# An antibody Fv at the surface of a Burkholderiaceae carrier domain

## The starting complex

The starting design is an antibody Fv of 224 residues that lies across a helix-and-loop surface of its target, a carrier domain-containing protein from Burkholderiaceae. All structures and binding outcomes described here are computed, and none has been measured.

Target sequence: MTQHETLHADVAALVESVVLRLVRDDELLLETGLVDSVLAVEIVMGVEMQFGVRIPPTEIAEHLASVDALCAFIAANR

Starting design: VH: QVQLVQSGAELKKPGSSVKVSCKASGYDFTYYVMNWVKQAPGQGLEWIGRIIPGRDITHYNQDFKDKATLTVDKSTNTAYMELSSLRSEDTAVYYCARLEPHGKIDWGQGTLVTVSS VL: DIQMTQSPSTLSASVGDRVTITCKASENIFITLSWYQQKPGKAPKLLIYGASTLHTGVPSRFSGSGSGTDFTLTISSLQPDDFATYYCGQTLPYTMTFGQGTKVEVK

Predicted starting complex, target first:
Amino acid sequence: MTQHETLHADVAALVESVVLRLVRDDELLLETGLVDSVLAVEIVMGVEMQFGVRIPPTEIAEHLASVDALCAFIAANR
Amino acid sequence: QVQLVQSGAELKKPGSSVKVSCKASGYDFTYYVMNWVKQAPGQGLEWIGRIIPGRDITHYNQDFKDKATLTVDKSTNTAYMELSSLRSEDTAVYYCARLEPHGKIDWGQGTLVTVSS
Amino acid sequence: DIQMTQSPSTLSASVGDRVTITCKASENIFITLSWYQQKPGKAPKLLIYGASTLHTGVPSRFSGSGSGTDFTLTISSLQPDDFATYYCGQTLPYTMTFGQGTKVEVK
């Protein structure tokens, strides 16, 4: 697997571990209510712990919009 | 309304096998992990394993990998647990369970399996 | 794997008593611990998650505390409905882990 495919798999697994269901890569997480504010905090904490990347609080809605969005942010900031 | 409805109680002899069913409704069966838990009489809760119906992936507690087999039938939204080579220590209530965020668990009603000579 | 050890295994108490149950995890689990109540013939019910957050509808006499490896469930004034078995547990994507249980029974 490529580095990008490994990162994407790890990010998807993190989100799925928080919402406790399978998610599609482009599934809207916040807009659909699948990720509420408490779960968003859990994902943000998980991203910092697993990838060493901090999501600015004012940018959470942008980067947690989907697994794809989150993965793009992590790739650009680690 | 998540509902998990399990098959009825079983009385089995040592050395036989049993297959417990768990029919799910009220949610998309293929998107959620199904877990199985054992509770022997007067004892605590032991996790047996899980199955991911949408990916057909199973994971077992090491203590149960040679005892339990987990399967699903996606067309009927039903999970199954088969216990092989039954012994008296397999006597227990067996639960299917779906995890939700924030520690919540959606339990089936339980299936008593009694193994006696 | 993580093991959880509850104390005591059995506790005799009277209505009105303050009841304290402890749970020790074999490794640091931060605050990923829940408390459950089980009555005979029924599946466990969630009381507390995240070590200290009360689940909706749970009476305020229940409280939880702790982090890391040491956790406590407290019932501030035991009521008749509270005689039951209590479990600490952790529900992770790959496993479900429970303590062995604490039976709270009539003194």

Residues are numbered sequentially along each chain, without an antibody numbering scheme, and binder residues are marked heavy or light.

Heavy Tyr31 and Tyr32 of CDR-H1 rest against Arg21 in a target loop, and Tyr31 also covers target Leu22 and forms a main-chain hydrogen bond with it. From CDR-H2, heavy Ile52 and Arg55 flank the same leucine, the arginine making a salt bridge to target Glu16. In CDR-H3, heavy Pro101 meets target Val19 and Leu39, while heavy His102 meets Val38 and Leu39. Light Phe30 lies against target Met45, and light Pro93 against target Ser17.

Each mutant is made from, and compared with, the best design so far, called the parent.

## CDR-H1, CDR-H2 and the neighboring loops

Heavy Y31V + light Y94M is predicted to improve binding. Heavy Val31 gives up the tyrosine's packing against target Arg21 and Leu22 but keeps the hydrogen bond to Leu22, which needs only backbone atoms. In CDR-L3, light Tyr94 has no stable contact, whereas methionine reaches target Glu16, Leu20 and Arg21. A flexible, nonpolar chain plausibly suits the leucine and the aliphatic stems of the charged residues, although the gain cannot be assigned to either replacement alone. Both are carried forward.

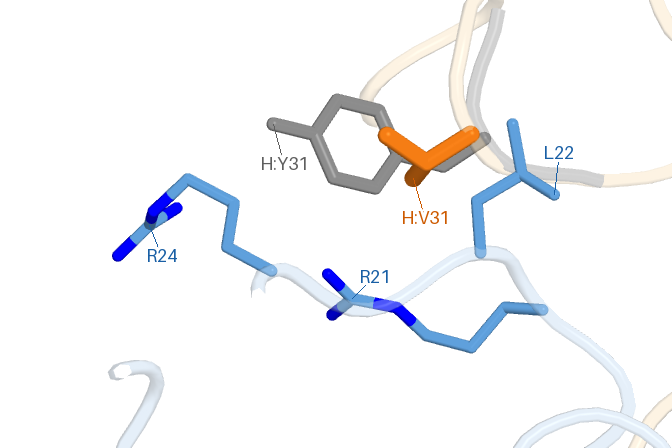
Heavy Y31V beside target Arg21, Leu22 and Arg24, with the old side chain gray, the new one orange and target residues blue, as in all close-ups. The close-ups each come from a single predicted structure, whose polar contacts are dashed; the discussion ignores those that don't recur across predictions.

Heavy I52F + heavy I57T + light M94Y gives a poorer predicted binder. Heavy Phe52 extends the isoleucine's contact with target Leu22 to Glu16 and Arg21, and heavy position 57 stays out of contact. The restored light Tyr94 leaves the methionine's partners, lying instead against target Leu14 and Ser17 and hydrogen bonding to the Leu14 backbone. The pose shifts, with heavy Leu99 replacing light Leu92 on target Leu20 and light Phe30 and Thr32 settling on target Met45 and Glu42. The two aromatic rings may force a less favorable seating despite these new contacts. The parent is retained.

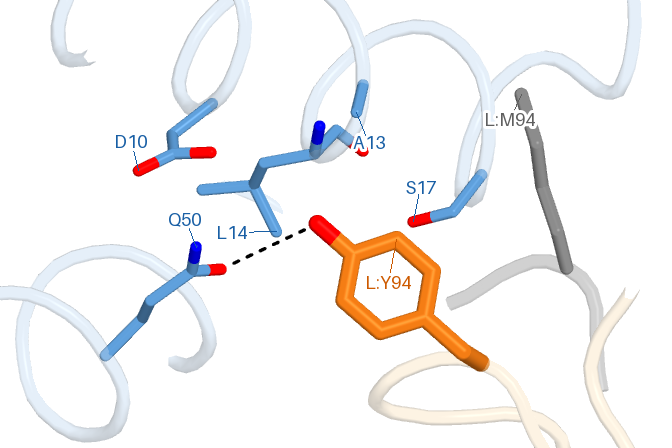
Light M94Y with target Asp10, Ala13, Leu14, Ser17 and Gln50, the old binder overlaid on the new pose.

Heavy V31Y + heavy H102R + light P93I is predicted to impair binding severely. In the parent, heavy Val31 bonds to the target Leu22 backbone, light Pro93 has no lasting contact, and heavy His102 hydrogen bonds to target Asp36 while resting on Val38 and Leu39. The mutant cannot be placed reliably, so its contacts are unknown. Since tyrosine at heavy 31 is accommodated in the starting design, the loss of the histidine is a reasonable suspect, but it is not isolated here.

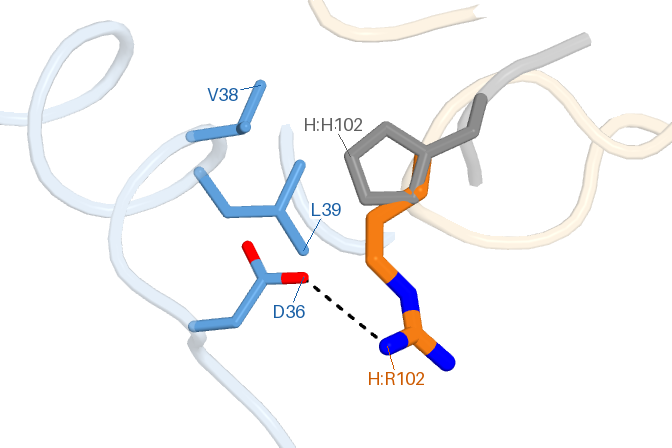
Heavy H102R with target Asp36, Val38 and Leu39.

## The light-chain edge and the loop around target Arg21

Light P93R alone is predicted to destabilize the complex. Neither proline nor arginine holds a contact with the target in this setting. Elsewhere, light Leu92 again yields target Leu20 to heavy Leu99, and light Phe30 closes on target Met45. The contacts do not clearly explain the result; removing proline may loosen CDR-L3 while the new charge finds no partner.

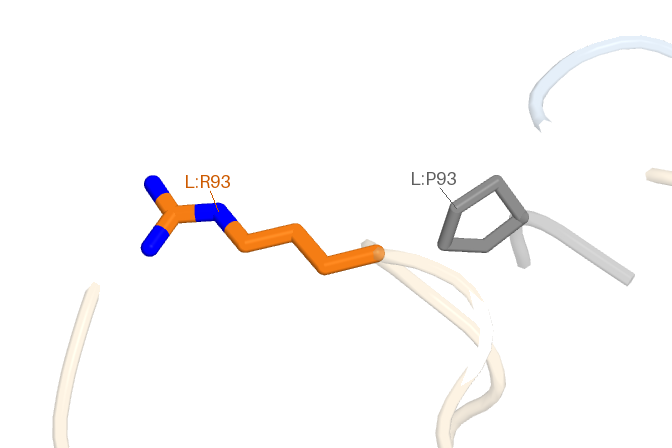
Light P93R, with the old binder overlaid on the new pose and no target residue near enough to draw.

Light F30E also lowers predicted binding. The phenylalanine only grazes target Met45, and glutamate makes no persistent contact. Light Pro93 moves onto target Leu20, but light Leu92 and Met94 both leave it, and Met94 loses target Glu16 as well. A carboxylate is probably a poor match for a surface bearing Met45 and the acidic Glu42, and the change appears to spread into CDR-L3. The parent keeps its phenylalanine.

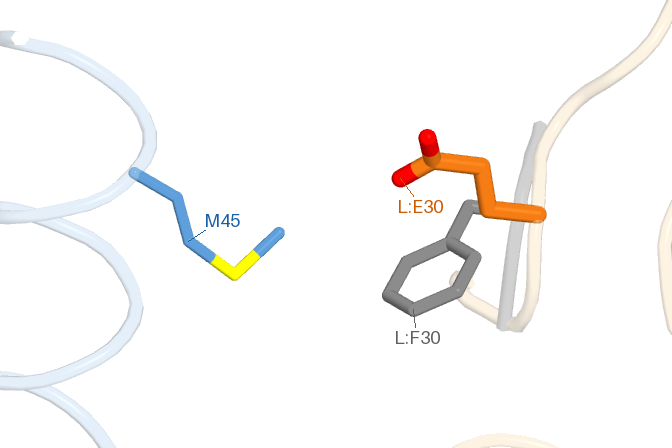
Light F30E beside target Met45.

With heavy Y32W + heavy I52L + light P93R, the Fv becomes a better predicted binder. The broader ring of heavy Trp32 adds target Leu20 to the tyrosine's contact with Arg21. Heavy Leu52 spans target Glu16, Arg21 and Leu22, where isoleucine reaches only Leu22, and light Arg93 brushes target Ser17, Leu20 and Glu42.

The pose shifts as well. Heavy Val33 now lies against target Leu20 and forms a main-chain hydrogen bond with it, and heavy Arg55 bonds to the backbone of target Val23. Light Leu92 and Met94 release Leu20, and Met94 also releases Glu16. The heavy chain thus appears to take a closer hold on the target loop. Because light P93R is unfavorable alone, the benefit probably comes from the heavy-chain replacements or from the combination. This mutant becomes the parent.

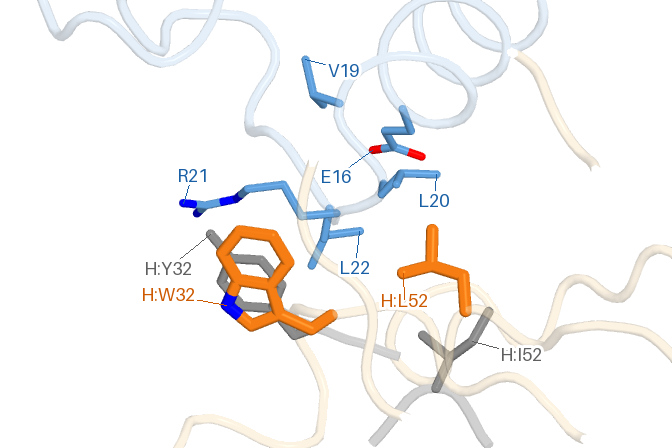
Heavy I52L and Y32W with target Glu16, Val19, Leu20, Arg21 and Leu22.

## The surroundings of target Val19 and Leu20

Heavy P101K is predicted to destabilize the complex greatly. Proline sits between target Val19 and Leu39; lysine keeps Leu39 but loses Val19, and hydrogen bonds to the backbone of target Gly33. That bond evidently does not compensate. The site seems to suit a compact nonpolar ring, and proline may also hold CDR-H3 in shape.

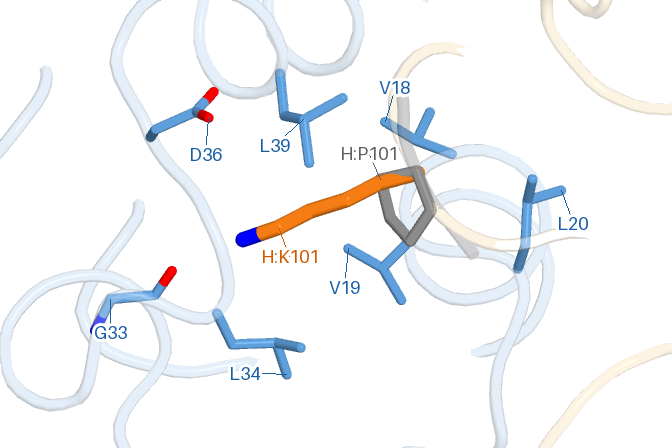
Heavy P101K among target Val18, Val19, Leu20, Gly33, Leu34, Asp36 and Leu39.

A poorer predicted binder results from heavy V33Q. Glutamine preserves both the packing and the main-chain bond that valine makes with target Leu20, and adds a hydrogen bond to the target Glu16 backbone. The contacts alone therefore do not account for the decline. A longer, polar side chain may pay more for burial beside the leucine than the extra bond returns.

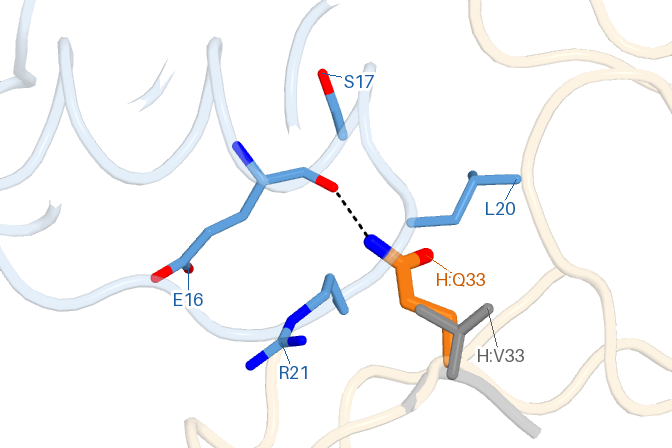
Heavy V33Q with target Glu16, Ser17, Leu20 and Arg21.

Light T95G is predicted to stabilize the complex. Neither threonine nor glycine has a steady contact with the target, so the effect is presumably indirect. Light Arg93 gains a salt bridge to target Glu42, while light Met94 lets go of target Ser17. Glycine permits backbone angles that are difficult for threonine, and may allow CDR-L3 to turn its arginine toward the carboxylate. The replacement is carried into the new parent.

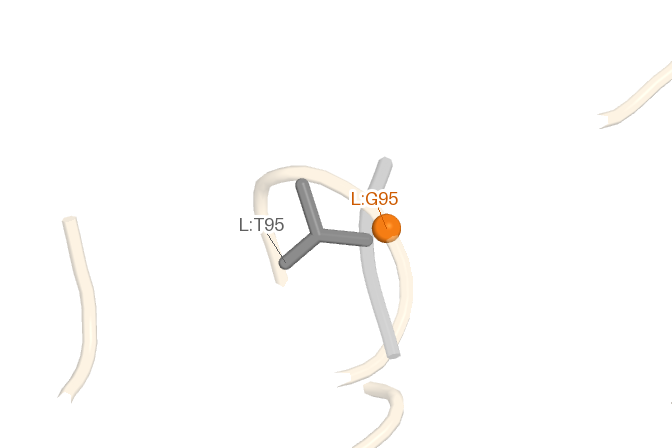
Light T95G, with no target residue close enough to be drawn.

Predicted binding falls sharply with heavy W32E + heavy V33W. Heavy Glu32 only skims target Leu20 and Arg21, so the tryptophan's packing on Arg21 is lost and no salt bridge replaces it. Heavy Trp33 still meets target Leu20 and bonds to the Glu16 backbone, but the main-chain bond to Leu20 disappears. Heavy Val31 and Leu52 both lose target Arg21, although Val31 gains Leu22 and heavy Pro101 gains Leu20. Moving the bulk one position along CDR-H1 seems to disturb its fit to the loop. As with glutamine, a bond from heavy 33 to Glu16 accompanies a poorer outcome.

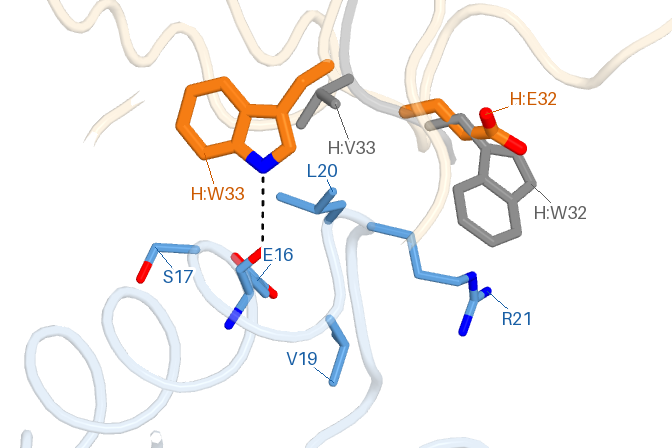
Heavy V33W and W32E with target Glu16, Ser17, Val19, Leu20 and Arg21.

## CDR-H3 and the patch around target Leu39

Heavy P101M + heavy H102N is a far poorer predicted binder. The parent's proline and histidine together cover target Val19, Asp36, Val38 and Leu39, and without them no dependable pose emerges. Methionine is nonpolar and asparagine can hydrogen bond, so preserving these general properties seems insufficient. The shapes of the two rings may matter too.

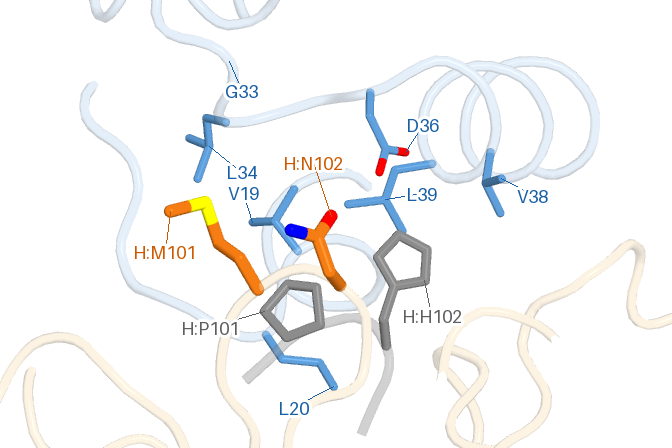
Heavy P101M and H102N with target Val19, Leu20, Gly33, Leu34, Asp36, Val38 and Leu39.

For heavy W32K + heavy E100W + heavy H102K, the predicted impairment is again large. The mutant removes the tryptophan on target Arg21 and the histidine on target Asp36, Val38 and Leu39, and puts a bulky ring where heavy Glu100 just reaches target Leu20. Its position on the target is uncertain, so no cause can be singled out, though lysine at heavy 32 would bring a positive charge close to Arg21.

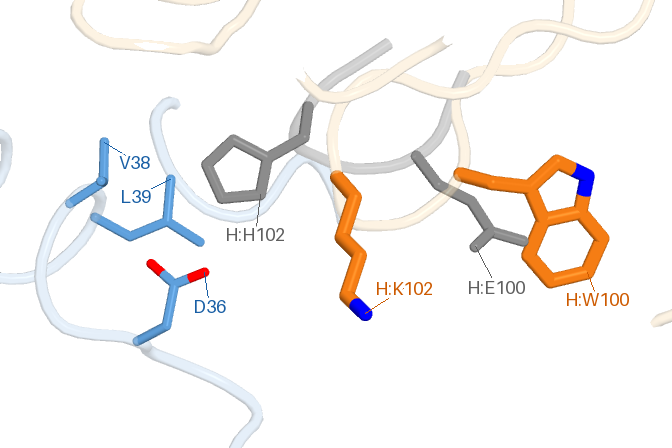
Heavy H102K and E100W with target Asp36, Val38 and Leu39, the mutant overlaid on the parent's pose.

Heavy W32Y + heavy H102Y is predicted to impair binding strongly. Heavy Tyr32 still lies against target Arg21. Heavy Tyr102 retains the histidine's hydrogen bond to target Asp36 and its contact with Val38, but not with Leu39. The longer ring may be unable to satisfy the aspartate and cover the leucine at once, although the smaller ring at heavy 32 could also contribute.

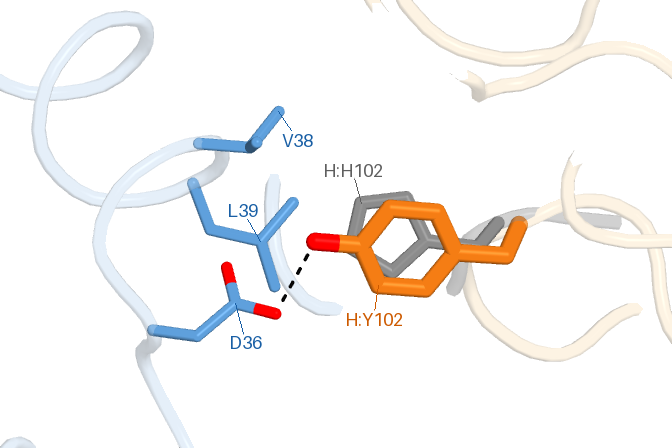
Heavy H102Y with target Asp36, Val38 and Leu39.

Heavy W32Y + heavy H102R likewise yields a much poorer predicted binder. Heavy Tyr32 again keeps target Arg21, while heavy Arg102 forms a salt bridge with target Asp36 and abandons both Val38 and Leu39. Charge pairing appears to be no substitute for the histidine's mix of polar and nonpolar contacts. Since this mutant and the preceding one share W32Y, its part in the loss remains unresolved.

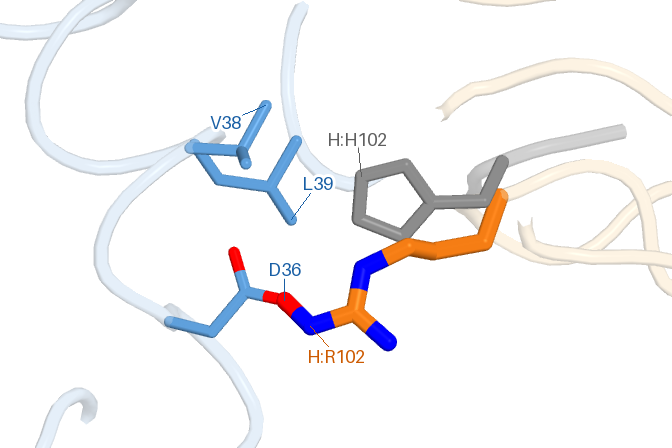
Heavy H102R facing target Asp36, Val38 and Leu39.

## The rim of the interface and the CDR-H3 tip

Heavy T30I + light R93P is predicted to weaken binding. Heavy position 30 hardly reaches target Leu22, whether as threonine or isoleucine. Light Pro93 rests on target Ser17 and Val18, but the arginine's salt bridge to target Glu42 is gone, which is the likelier cause. Together with the single P93R mutant, this suggests that arginine is useful here only when the loop and pose bring it to a partner.

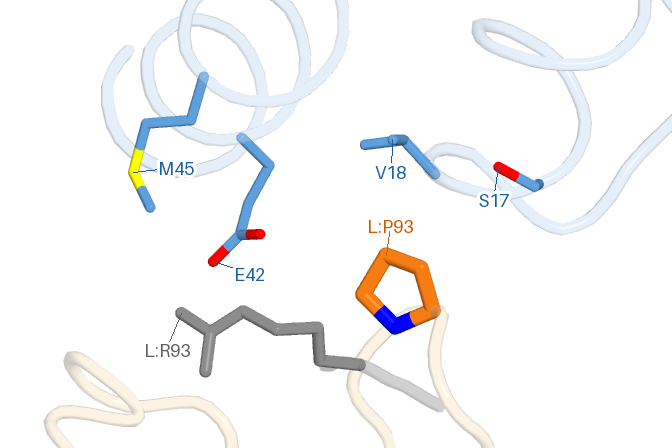
Light R93P with target Ser17, Val18, Glu42 and Met45.

Heavy P101D is predicted to destabilize the complex severely. The proline's seat on target Val19 and Leu39 is lost, and no reliable pose remains. Aspartate would place a negative charge against nonpolar side chains and near target Asp36. As lysine also fares badly, the position appears to suit neither charge.

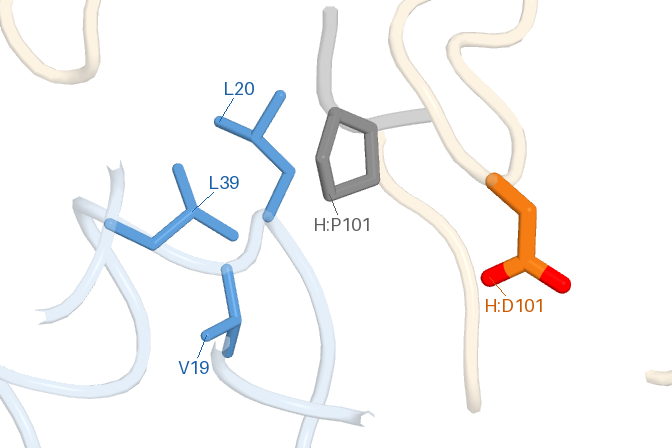
Heavy P101D with target Val19, Leu20 and Leu39, the mutant overlaid on the parent's pose.

Heavy L99P + heavy P101K + heavy H102L causes a large drop in predicted binding. Heavy Pro99 maintains the leucine's contact with target Leu20. Heavy Lys101 again bonds to the target Gly33 backbone, now lying against Leu34 instead of Val19 and Leu39. Heavy Leu102 cannot make the histidine's hydrogen bond, scarcely meets target Asp36, and misses Val38 and Leu39. The loop tip has left its nonpolar patch, in keeping with the effect of P101K alone, and the parent stands.

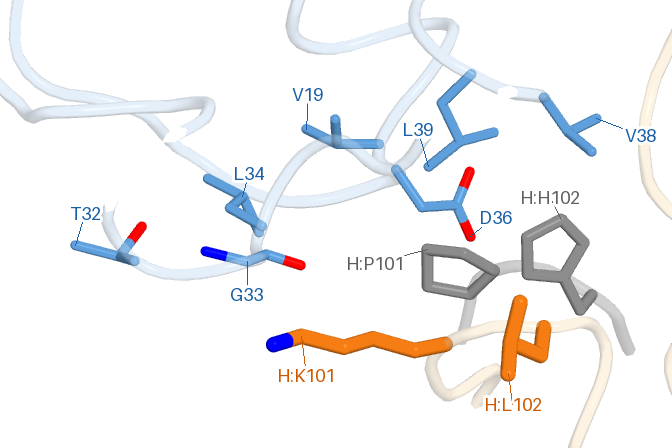
Heavy P101K and H102L with target Val19, Thr32, Gly33, Leu34, Asp36, Val38 and Leu39.

## What the target favors

The best design overall carries heavy Y31V + Y32W + I52L and light P93R + Y94M + T95G. It is a far better predicted binder than the starting Fv, and its interface is modelled with confidence.

Final design: VH: QVQLVQSGAELKKPGSSVKVSCKASGYDFTVWVMNWVKQAPGQGLEWIGRILPGRDITHYNQDFKDKATLTVDKSTNTAYMELSSLRSEDTAVYYCARLEPHGKIDWGQGTLVTVSS VL: DIQMTQSPSTLSASVGDRVTITCKASENIFITLSWYQQKPGKAPKLLIYGASTLHTGVPSRFSGSGSGTDFTLTISSLQPDDFATYYCGQTLRMGMTFGQGTKVEVK

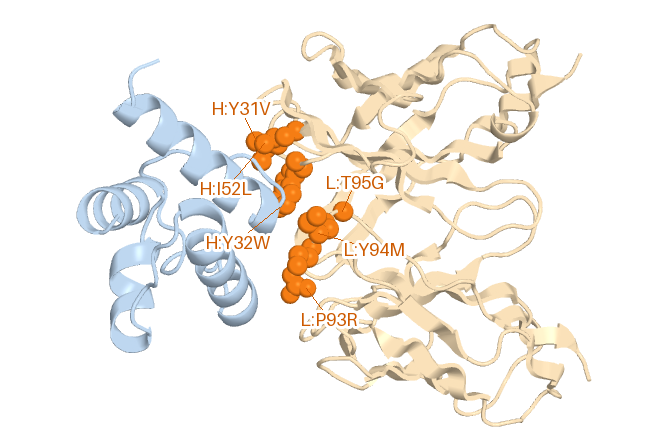
The whole final complex, with the target pale blue, the binder pale orange and the side chains that differ from the start as orange spheres.

The predictions favor a compact CDR-H3 tip, with heavy Pro101 on target Val19 and Leu39, and heavy His102 bonding to target Asp36 while covering Val38 and Leu39. Every mutant that alters either residue is a much poorer predicted binder, although only the proline is tested alone.

Along the target loop from Leu20 to Val23, they favor backbone hydrogen bonds surrounded by nonpolar packing. Small heavy Val31 and Val33 bond through their main chains to target Leu22 and Leu20, aromatic heavy Trp32 covers Arg21, and aliphatic heavy Leu52 and Leu99 lie against Glu16, Arg21 and Leu22, and against Leu20, respectively. Heavy Arg55 pairs with target Glu16 and bonds to the Val23 backbone.

On the light chain, the favored arrangement has aromatic Phe30 on target Val38 and Val41, and Leu92 and Arg93 at target Glu42, with Gly95 apparently giving the arginine freedom to form its salt bridge.

The predictions argue against charge at heavy 101, acidic residues at light 30 and probably heavy 32, and larger side chains at heavy 33. More generally, they disfavor gaining a hydrogen bond or salt bridge at the cost of a close fit to the target's valines and leucines.